An isoleucine sits on a loop of the target, an HTH cro/C1-type domain-containing protein from Verrucomicrobiota, and offers its branched, oily side chain to a helical minibinder of 76 residues. The target sequence may be just one domain of the protein.

Target: MNPEAFKTFIIKKKGFIPEPQTLGEHLRNRRLVLGLRQEDVAEQFGTLREVYERWERDEREPVVSEWPGILSFLGYYPAPEKSVADLVLKARRCQGADQKRLANSIGVIHQQLRRWEHGSEIPDQNAMHCLVRMARLPGACP

Starting binder: MLTEEEEKRLAEEFGEYIARRLAEDPSFSVLFEILRELVRRRERMRRAGYKEVLKMYEELYSAVFHLYVALVEAEQ

Backbone model:
Amino acid sequence: MNPEAFKTFIIKKKGFIPEPQTLGEHLRNRRLVLGLRQEDVAEQFGTLREVYERWERDEREPVVSEWPGILSFLGYYPAPEKSVADLVLKARRCQGADQKRLANSIGVIHQQLRRWEHGSEIPDQNAMHCLVRMARLPGACP
Amino acid sequence: MLTEEEEKRLAEEFGEYIARRLAEDPSFSVLFEILRELVRRRERMRRAGYKEVLKMYEELYSAVFHLYVALVEAEQ
């Protein structure tokens, strides 16, 4: 893209945030790049425009079951990946599962998974294999 | 009770130990035990209010955690 075309593109992307820090900012940027209205994205998610708008404003956090669709829409993970706690949360979001459901899938009790997500306990090798596998983004295939 | 400056020296020594230990044996069991110890030390520093040392342990934790994940990914 030549410099003049890039300047025109940026001017047309009202509300674009070059270094997004929140989920809402990531969602807004992705929607603007795709040239979509909030109602178009809400329709894709099967939700109301007003609900999606609140996500973009960071006024409401999506429930875990809504995250696979969000991740598929974004095409990347828009949150930290620095700790066991971050990995467990990412796995739950990729699977659309609350703590109890993810714990059942791994074969551990809910309390142990809660301690992992809190960061007070480290999963062993077998649990780590499960978590890493479950934390793969939806639609991350070629 | 150790001072923050004394705890800082211990954190530096632990970082050197981690580097040496992983150069010898970068196995799952060693990474697991190092991470567990980092969680314990980080918690002690948080309770003591030693913010500079807490940050040192958080950085060590992040580095070792990424190695743990990388080893898991390499075996899949």
């Amino acid at each position: 893209m030549n410099p003049e075309a890039f300047k025109t593109f940026i001017i047309k992307k009202k509300g674009f945030i070059p270094e997004p820090q929140t989920l809402g900012e990531h969602l807004r940027n992705r929607r603007l790049v795709l040239g979509l209205r909030q109602e178009d994205v809400a329709e894709q998610f099967g939700t109301l425009r007003e609900v999606y708008e609140r996500w973009e404003r960071d006024e409401r956090e999506p429930v875990v079951s809504e995250w696979p669709g969000i991740l598929s829409f974004l095409g990347y993970y828009p949150a930290p990946e620095k700790s066991v706690a971050d990995l467990v949360l990412k796995a739950r979001r990729c699977q659309g599962a609350d703590q109890k459901r993810l714990a059942n899938s791994i074969g551990v009790i809910h309390q142990q998974l809660r301690r992992w997500e809190h960061g007070s306990e480290i999963p062993d090798q077998n649990a780590m294999h499960c978590l890493v596998r479950m934390a793969r983004l939806p639609g991350a295939c070629p | 009770m150790l001072t923050e400056e004394e705890e800082k020296r211990l954190a530096e020594e632990f970082g050197e130990y981690i580097a040496r230990r992983l150069a010898e044996d970068p196995s799952f069991s060693v990474l697991f035990e190092i991470l567990r110890e980092l969680v314990r030390r980080r918690e002690r520093m948080r309770r003591a209010g030693y913010k500079e040392v807490l940050k040192m342990y958080e950085e060590l934790y992040s580095a070792v955690f990424h190695l743990y994940v990388a080893l898991v990914e390499a075996e899949q």

Every structure here is computed, and every verdict on binding is a prediction from the modeled interface, not a measurement.

That isoleucine is I122, and the binder's second helix meets it with F32, L35, R36 and V39. The third helix reaches from the target's E81–L87 stretch to the helix bearing Q125, M128, H129 and V132. All swaps are in the binder, and residues numbered above 76 always belong to the target. Each design is made from the running best, initially the starting binder, and compared with it.

## Design 1: Y61R and E75D

The pairing of Y61R and E75D is worth a look, because it is predicted to impair binding severely. On the third helix, Y61 rests against S83 and hydrogen-bonds to the backbone of V84, while E75 only grazes Q125 and H129. The variant cannot be placed reliably on the target. Trading an aromatic ring for a flexible, charged chain is a plausible cause, but the shortened acid may share the blame.

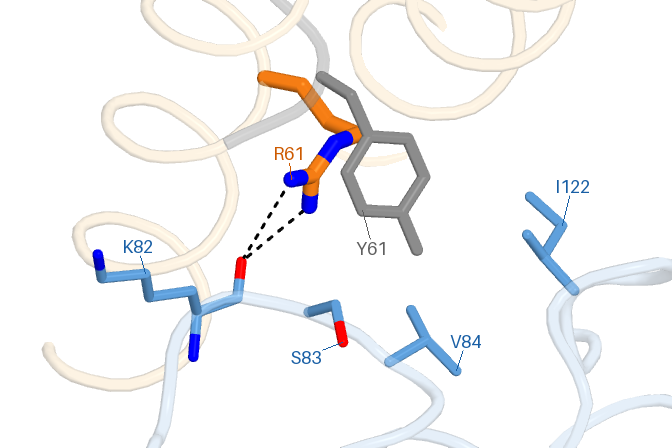
Y61R near K82, S83, V84 and I122, with the old side chain in gray, the new one in orange and target residues in blue. Throughout, dashed lines are the polar contacts of just the one model drawn; some don't hold up in repeat predictions, and the text doesn't count them.

## Design 2: R36Y and R42V

For R36Y with R42V, both on the second helix, the model expects binding to fall. Y36 keeps the arginine's contact with I122, adds E121 and hydrogen-bonds to the I122 backbone. V42 gives up a faint touch on G119. Elsewhere, Y68 bonds to the Q125 backbone and E73 meets V132. These mostly added contacts do not explain the decline.

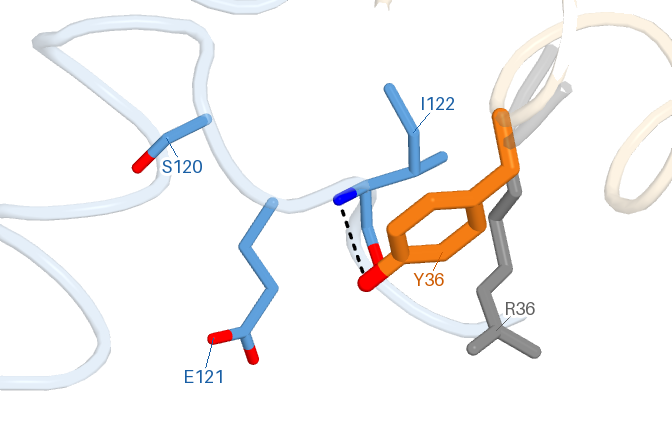
R36Y beside the target's S120, E121 and I122.

## Design 3: V39W

When V39W is applied, the predicted hold on the target weakens. Valine lies against S120 and I122, and tryptophan reaches E121 as well. However, F32 and L35 both lose I122, F32 turns to Q125 and M128, and F28 moves from Q125 to H129. The bulky ring seems to push the second helix out of its seat on the loop.

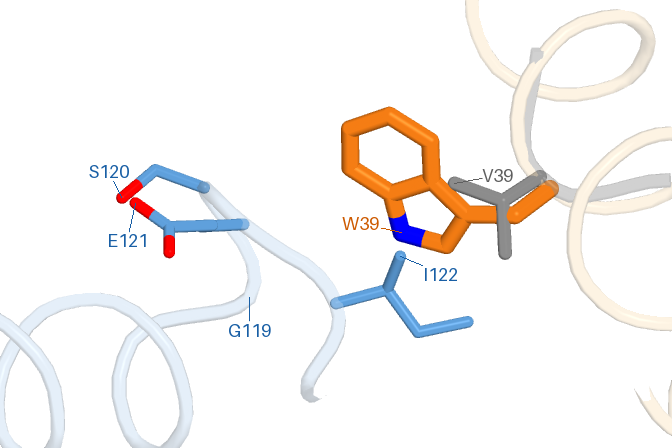
V39W near G119, S120, E121 and I122, with the old binder laid onto the new pose.

## Design 4: F28R and V69W

In the modeling, F28R with V69W appears to compromise binding badly. F28, on the second helix, originally leans on Q125, and V69, on the third, skims M128 and V132. No trustworthy arrangement emerges for the variant. A lost aromatic face and crowding by tryptophan are both possible causes, and this design cannot separate them.

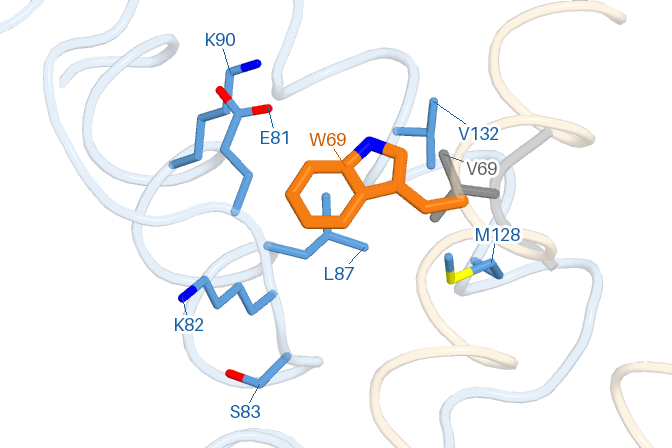
V69W amid the target's K82, L87, M128 and V132.

## Design 5: E75L

E75L merits a look, because it is predicted to impair binding. Near the end of the third helix, glutamate only brushes Q125 and H129, and leucine makes no consistent contact. Both target residues are polar, so a long acidic side chain probably suits them better than a hydrocarbon does, even at a light touch.

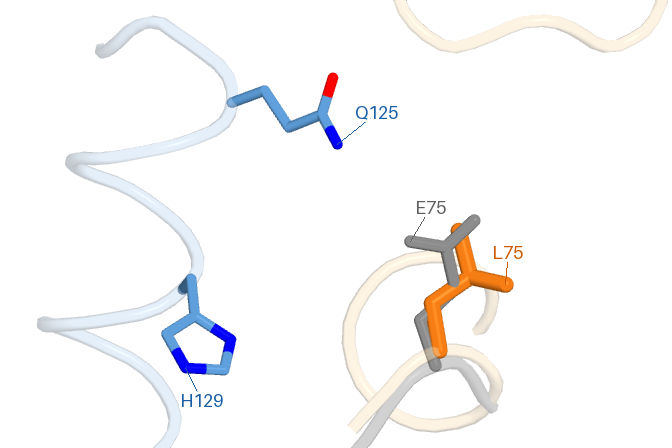
E75L opposite Q125 and H129.

## Design 6: V69S

For V69S, the model expects binding to drop. Valine sits at the fringe of M128 and V132, whereas serine keeps only the faint M128 contact. Y68 gains a hydrogen bond to the Q125 backbone, yet the design still slips. A small polar group is probably a poorer neighbor for this nonpolar patch, and serine is also less at home in a helix.

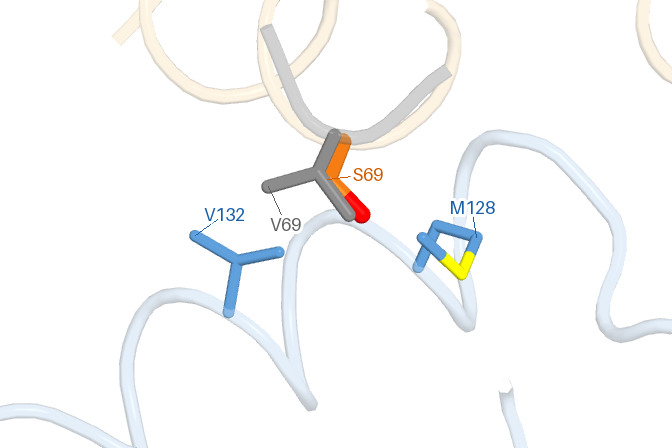
V69S next to M128 and V132.

## Design 7: F28N

With F28N applied, the modeled association weakens sharply. Where the ring lay against Q125, asparagine just skims Q125 and H129. F32 and V39 lose I122, F32 shifts to Q125 and M128, and Y68 exchanges its bond to the P123 backbone for one to H129. This lone swap suggests that the broad ring helps hold the whole second helix in register.

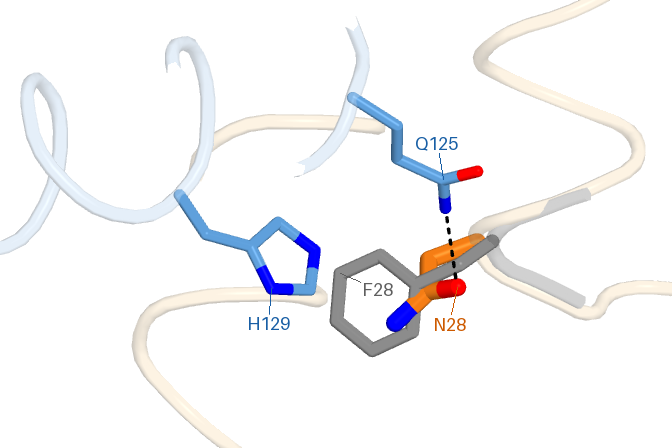
F28N near Q125 and H129, with the old binder laid onto the new pose.

## Design 8: F65R

By the calculation, F65R appears to compromise binding heavily. From the middle of the third helix, F65 nestles against K82, S83, V84 and L87. With arginine, the model finds no dependable way to seat the binder. A positive charge is likely unwelcome beside nonpolar V84 and L87 and the similarly charged K82.

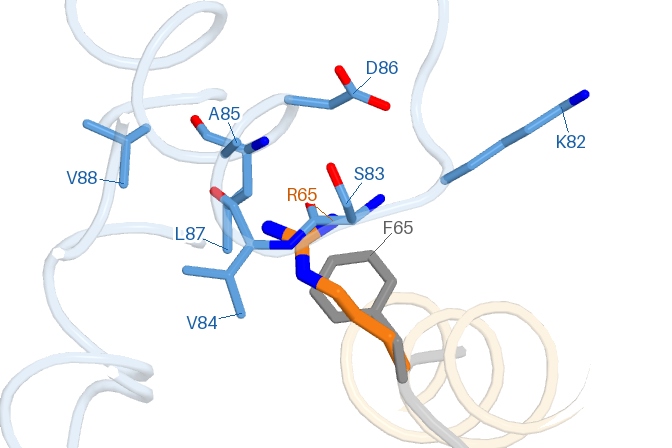
F65R near K82, S83, V84 and L87, with the variant laid onto the earlier design's pose.

## Design 9: F65L

F65L deserves attention, because it is predicted to impair binding. Leucine retains S83 and V84 but no longer reaches K82 or L87. Farther away, L35 loses I122, Y68 its bond to P123, and V72 its contact with M128, while F28 and F32 gain contacts along the target helix. The penalty is milder than with arginine, which suggests that this site wants both nonpolar character and the size of a ring.

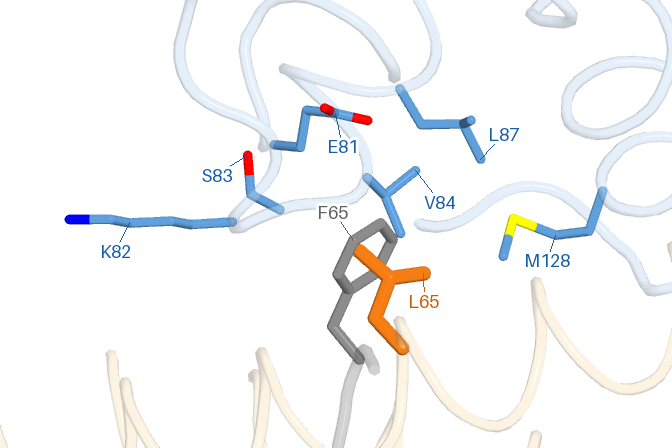
F65L among K82, S83, V84 and L87.

## Design 10: F28L and Y61F

For F28L with Y61F, the model expects binding to decline. L28 only grazes Q125 and H129. F61, lacking the hydroxyl, loses the V84 backbone bond and makes only glancing contact with K82 and V84. F32, L35 and V39 all leave I122, while S29 bonds to Q125 and F32 settles on Q125 and M128. The drift resembles that with F28N, though either swap could contribute.

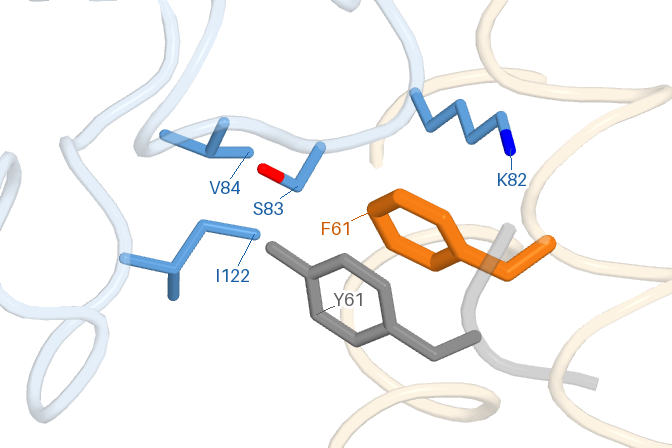
Y61F near K82, S83, V84 and I122.

## Design 11: L35P and E75R

When L35P and E75R are applied, predicted binding weakens greatly. L35 had rested on I122, and E75 had been just within reach of Q125 and H129. The variant has no credible placement. Proline cannot donate a backbone hydrogen bond and may disrupt the second helix, but the charge reversal at 75 is an equally unisolated suspect.

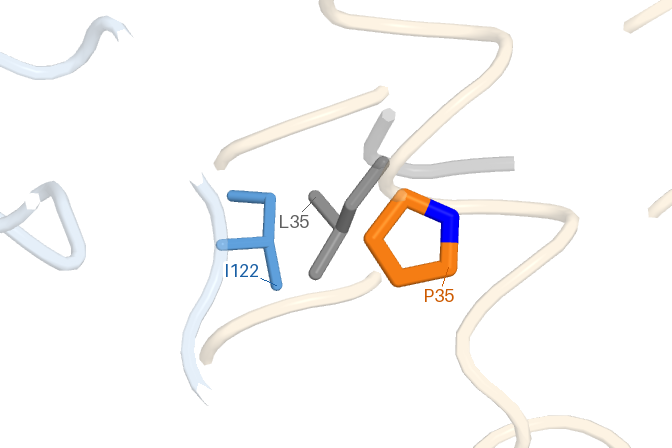
L35P facing the target's I122.

## Design 12: E73G and E75D

In the computed comparison, E73G with E75D appears to compromise binding. Glycine gives up a light touch on V132, and the shorter D75 still brushes Q125 but no longer H129. Y68 again picks up a bond to the Q125 backbone. Glycine may loosen the end of the third helix, or aspartate may lack the reach needed. The running best is still the starting binder.

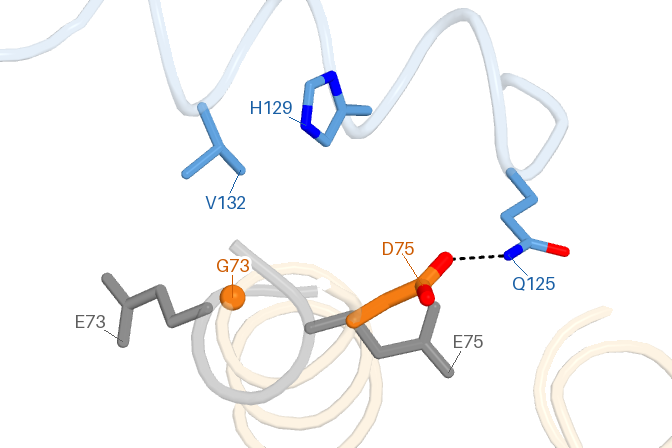
E75D and E73G across from Q125, H129 and V132.

## Design 13: Y68N

Y68N is worth a look, because it is predicted to improve binding. On the third helix, tyrosine hydrogen-bonds to the P123 backbone and presses on M128, whereas asparagine hardly reaches M128. The gains come elsewhere: F28 adds D124 and M128, and E75 settles against H129. Removing the large, rigid ring may let these neighbors fit more closely. This design becomes the running best.

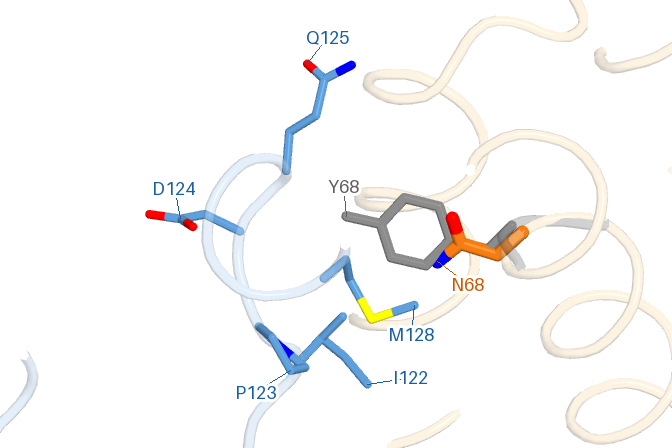
Y68N near I122, P123, D124, Q125 and M128.

## Design 14: V72P

For V72P, added to the design carrying N68, the model expects binding to fall steeply. V72 fits against M128, H129 and V132, and with proline the binder's position becomes uncertain. Proline probably distorts the third helix just where it crosses the target's helix.

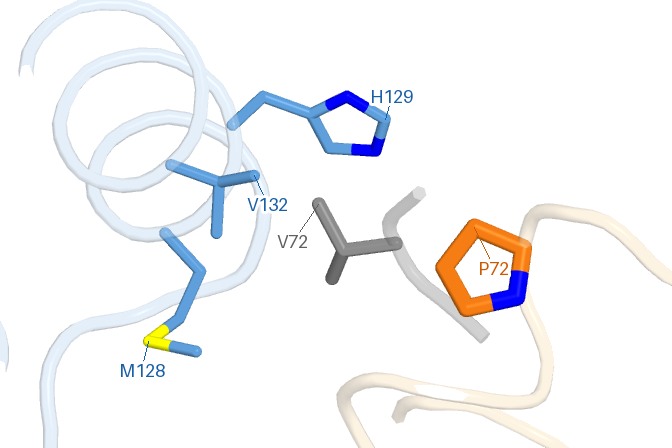
V72P near M128, H129 and V132, with the variant laid onto the earlier design's pose.

## Design 15: F32R and N68M

When F32R and N68M are applied, the predicted hold on the target strengthens. R32 keeps the phenylalanine's contacts with I122, P123 and D124 and adds hydrogen bonds to the backbone of I122 and P123. Arginine suits such a loop, with a stalk that lies along the surface and a tip that donates to carbonyls. M68 reaches both I122 and M128, perhaps filling the space more flexibly than tyrosine did, although V39 loses I122. Neither swap can claim the gain alone, and both enter the running best.

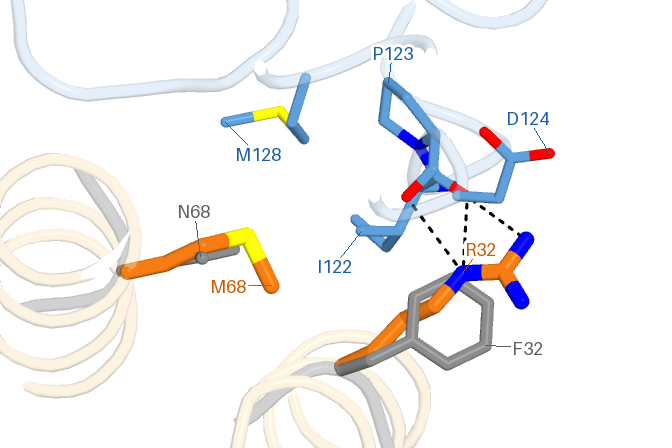
F32R and N68M against I122, P123, D124 and M128.

## Design 16: L35I and V72S

In the modeling, L35I with V72S appears to compromise binding severely. I35 meets I122 just as leucine did. S72 keeps M128, but loses V132 and trades its close fit against H129 for a backbone hydrogen bond. Q76 loses its own bond to the H129 backbone, while E73 gains V132. The changes cluster around 72, hinting that lost nonpolar cover is the problem, though L35I is not cleared.

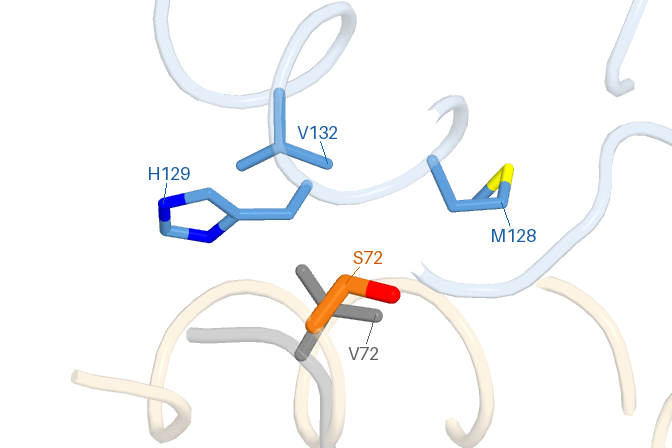
V72S beside M128, H129 and V132.

## Design 17: R36Q and R42K

The pairing of R36Q and R42K is worth a look, because it leaves predicted binding about where it was. Q36 lies against I122 as arginine did, and K42 lets go of a marginal contact with G119. The contact at 36 may depend more on the side chain's stalk than on its charge. Neither swap is carried forward.

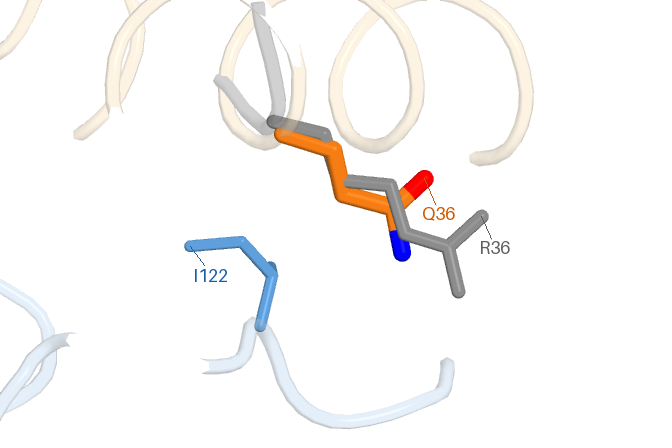
R36Q alongside I122.

## What the target favors

The overall best is design 15, which differs from the start by F32R and Y68M. It has a confidently modeled interface and is predicted to bind far better than the starting binder.

Final binder: MLTEEEEKRLAEEFGEYIARRLAEDPSFSVLREILRELVRRRERMRRAGYKEVLKMYEELYSAVFHLMVALVEAEQ

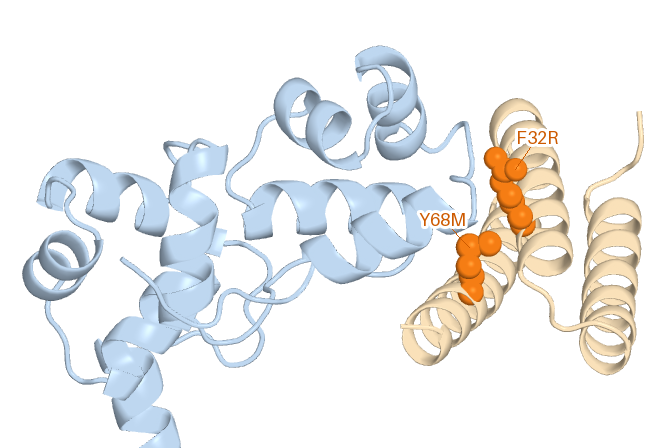
The whole final complex, with the target in pale blue, the binder in pale orange and the side chains that differ from the start as orange spheres.

Around the I122 loop, the predictions favor R32 bonding to the backbone together with flexible, nonpolar M68 bridging I122 and M128. L35 and R36 complete the cover of I122, and glutamine seems tolerable at 36. At the E81–L87 stretch, they favor the aromatic ring of F65, with Y61 and H66 supplying backbone hydrogen bonds, although Y61 is only ever changed alongside another swap and H66 is untested.

Along the target helix, the favored set is aromatic F28 against D124, Q125 and M128, small nonpolar valines at 69 and 72, and a polar end. There E75 hydrogen-bonds to Q125 and H129, and Q76 to the H129 backbone and R136.

The predictions argue against proline within the contacting helices, charge or a smaller side chain at 65, shrinking 28, tryptophan at 39, serine at 69 or 72, leucine at 75 and a return to tyrosine at 68. Several weaker designs gain contacts while slipping off I122, so the better guide is whether a swap keeps the binder seated on that loop.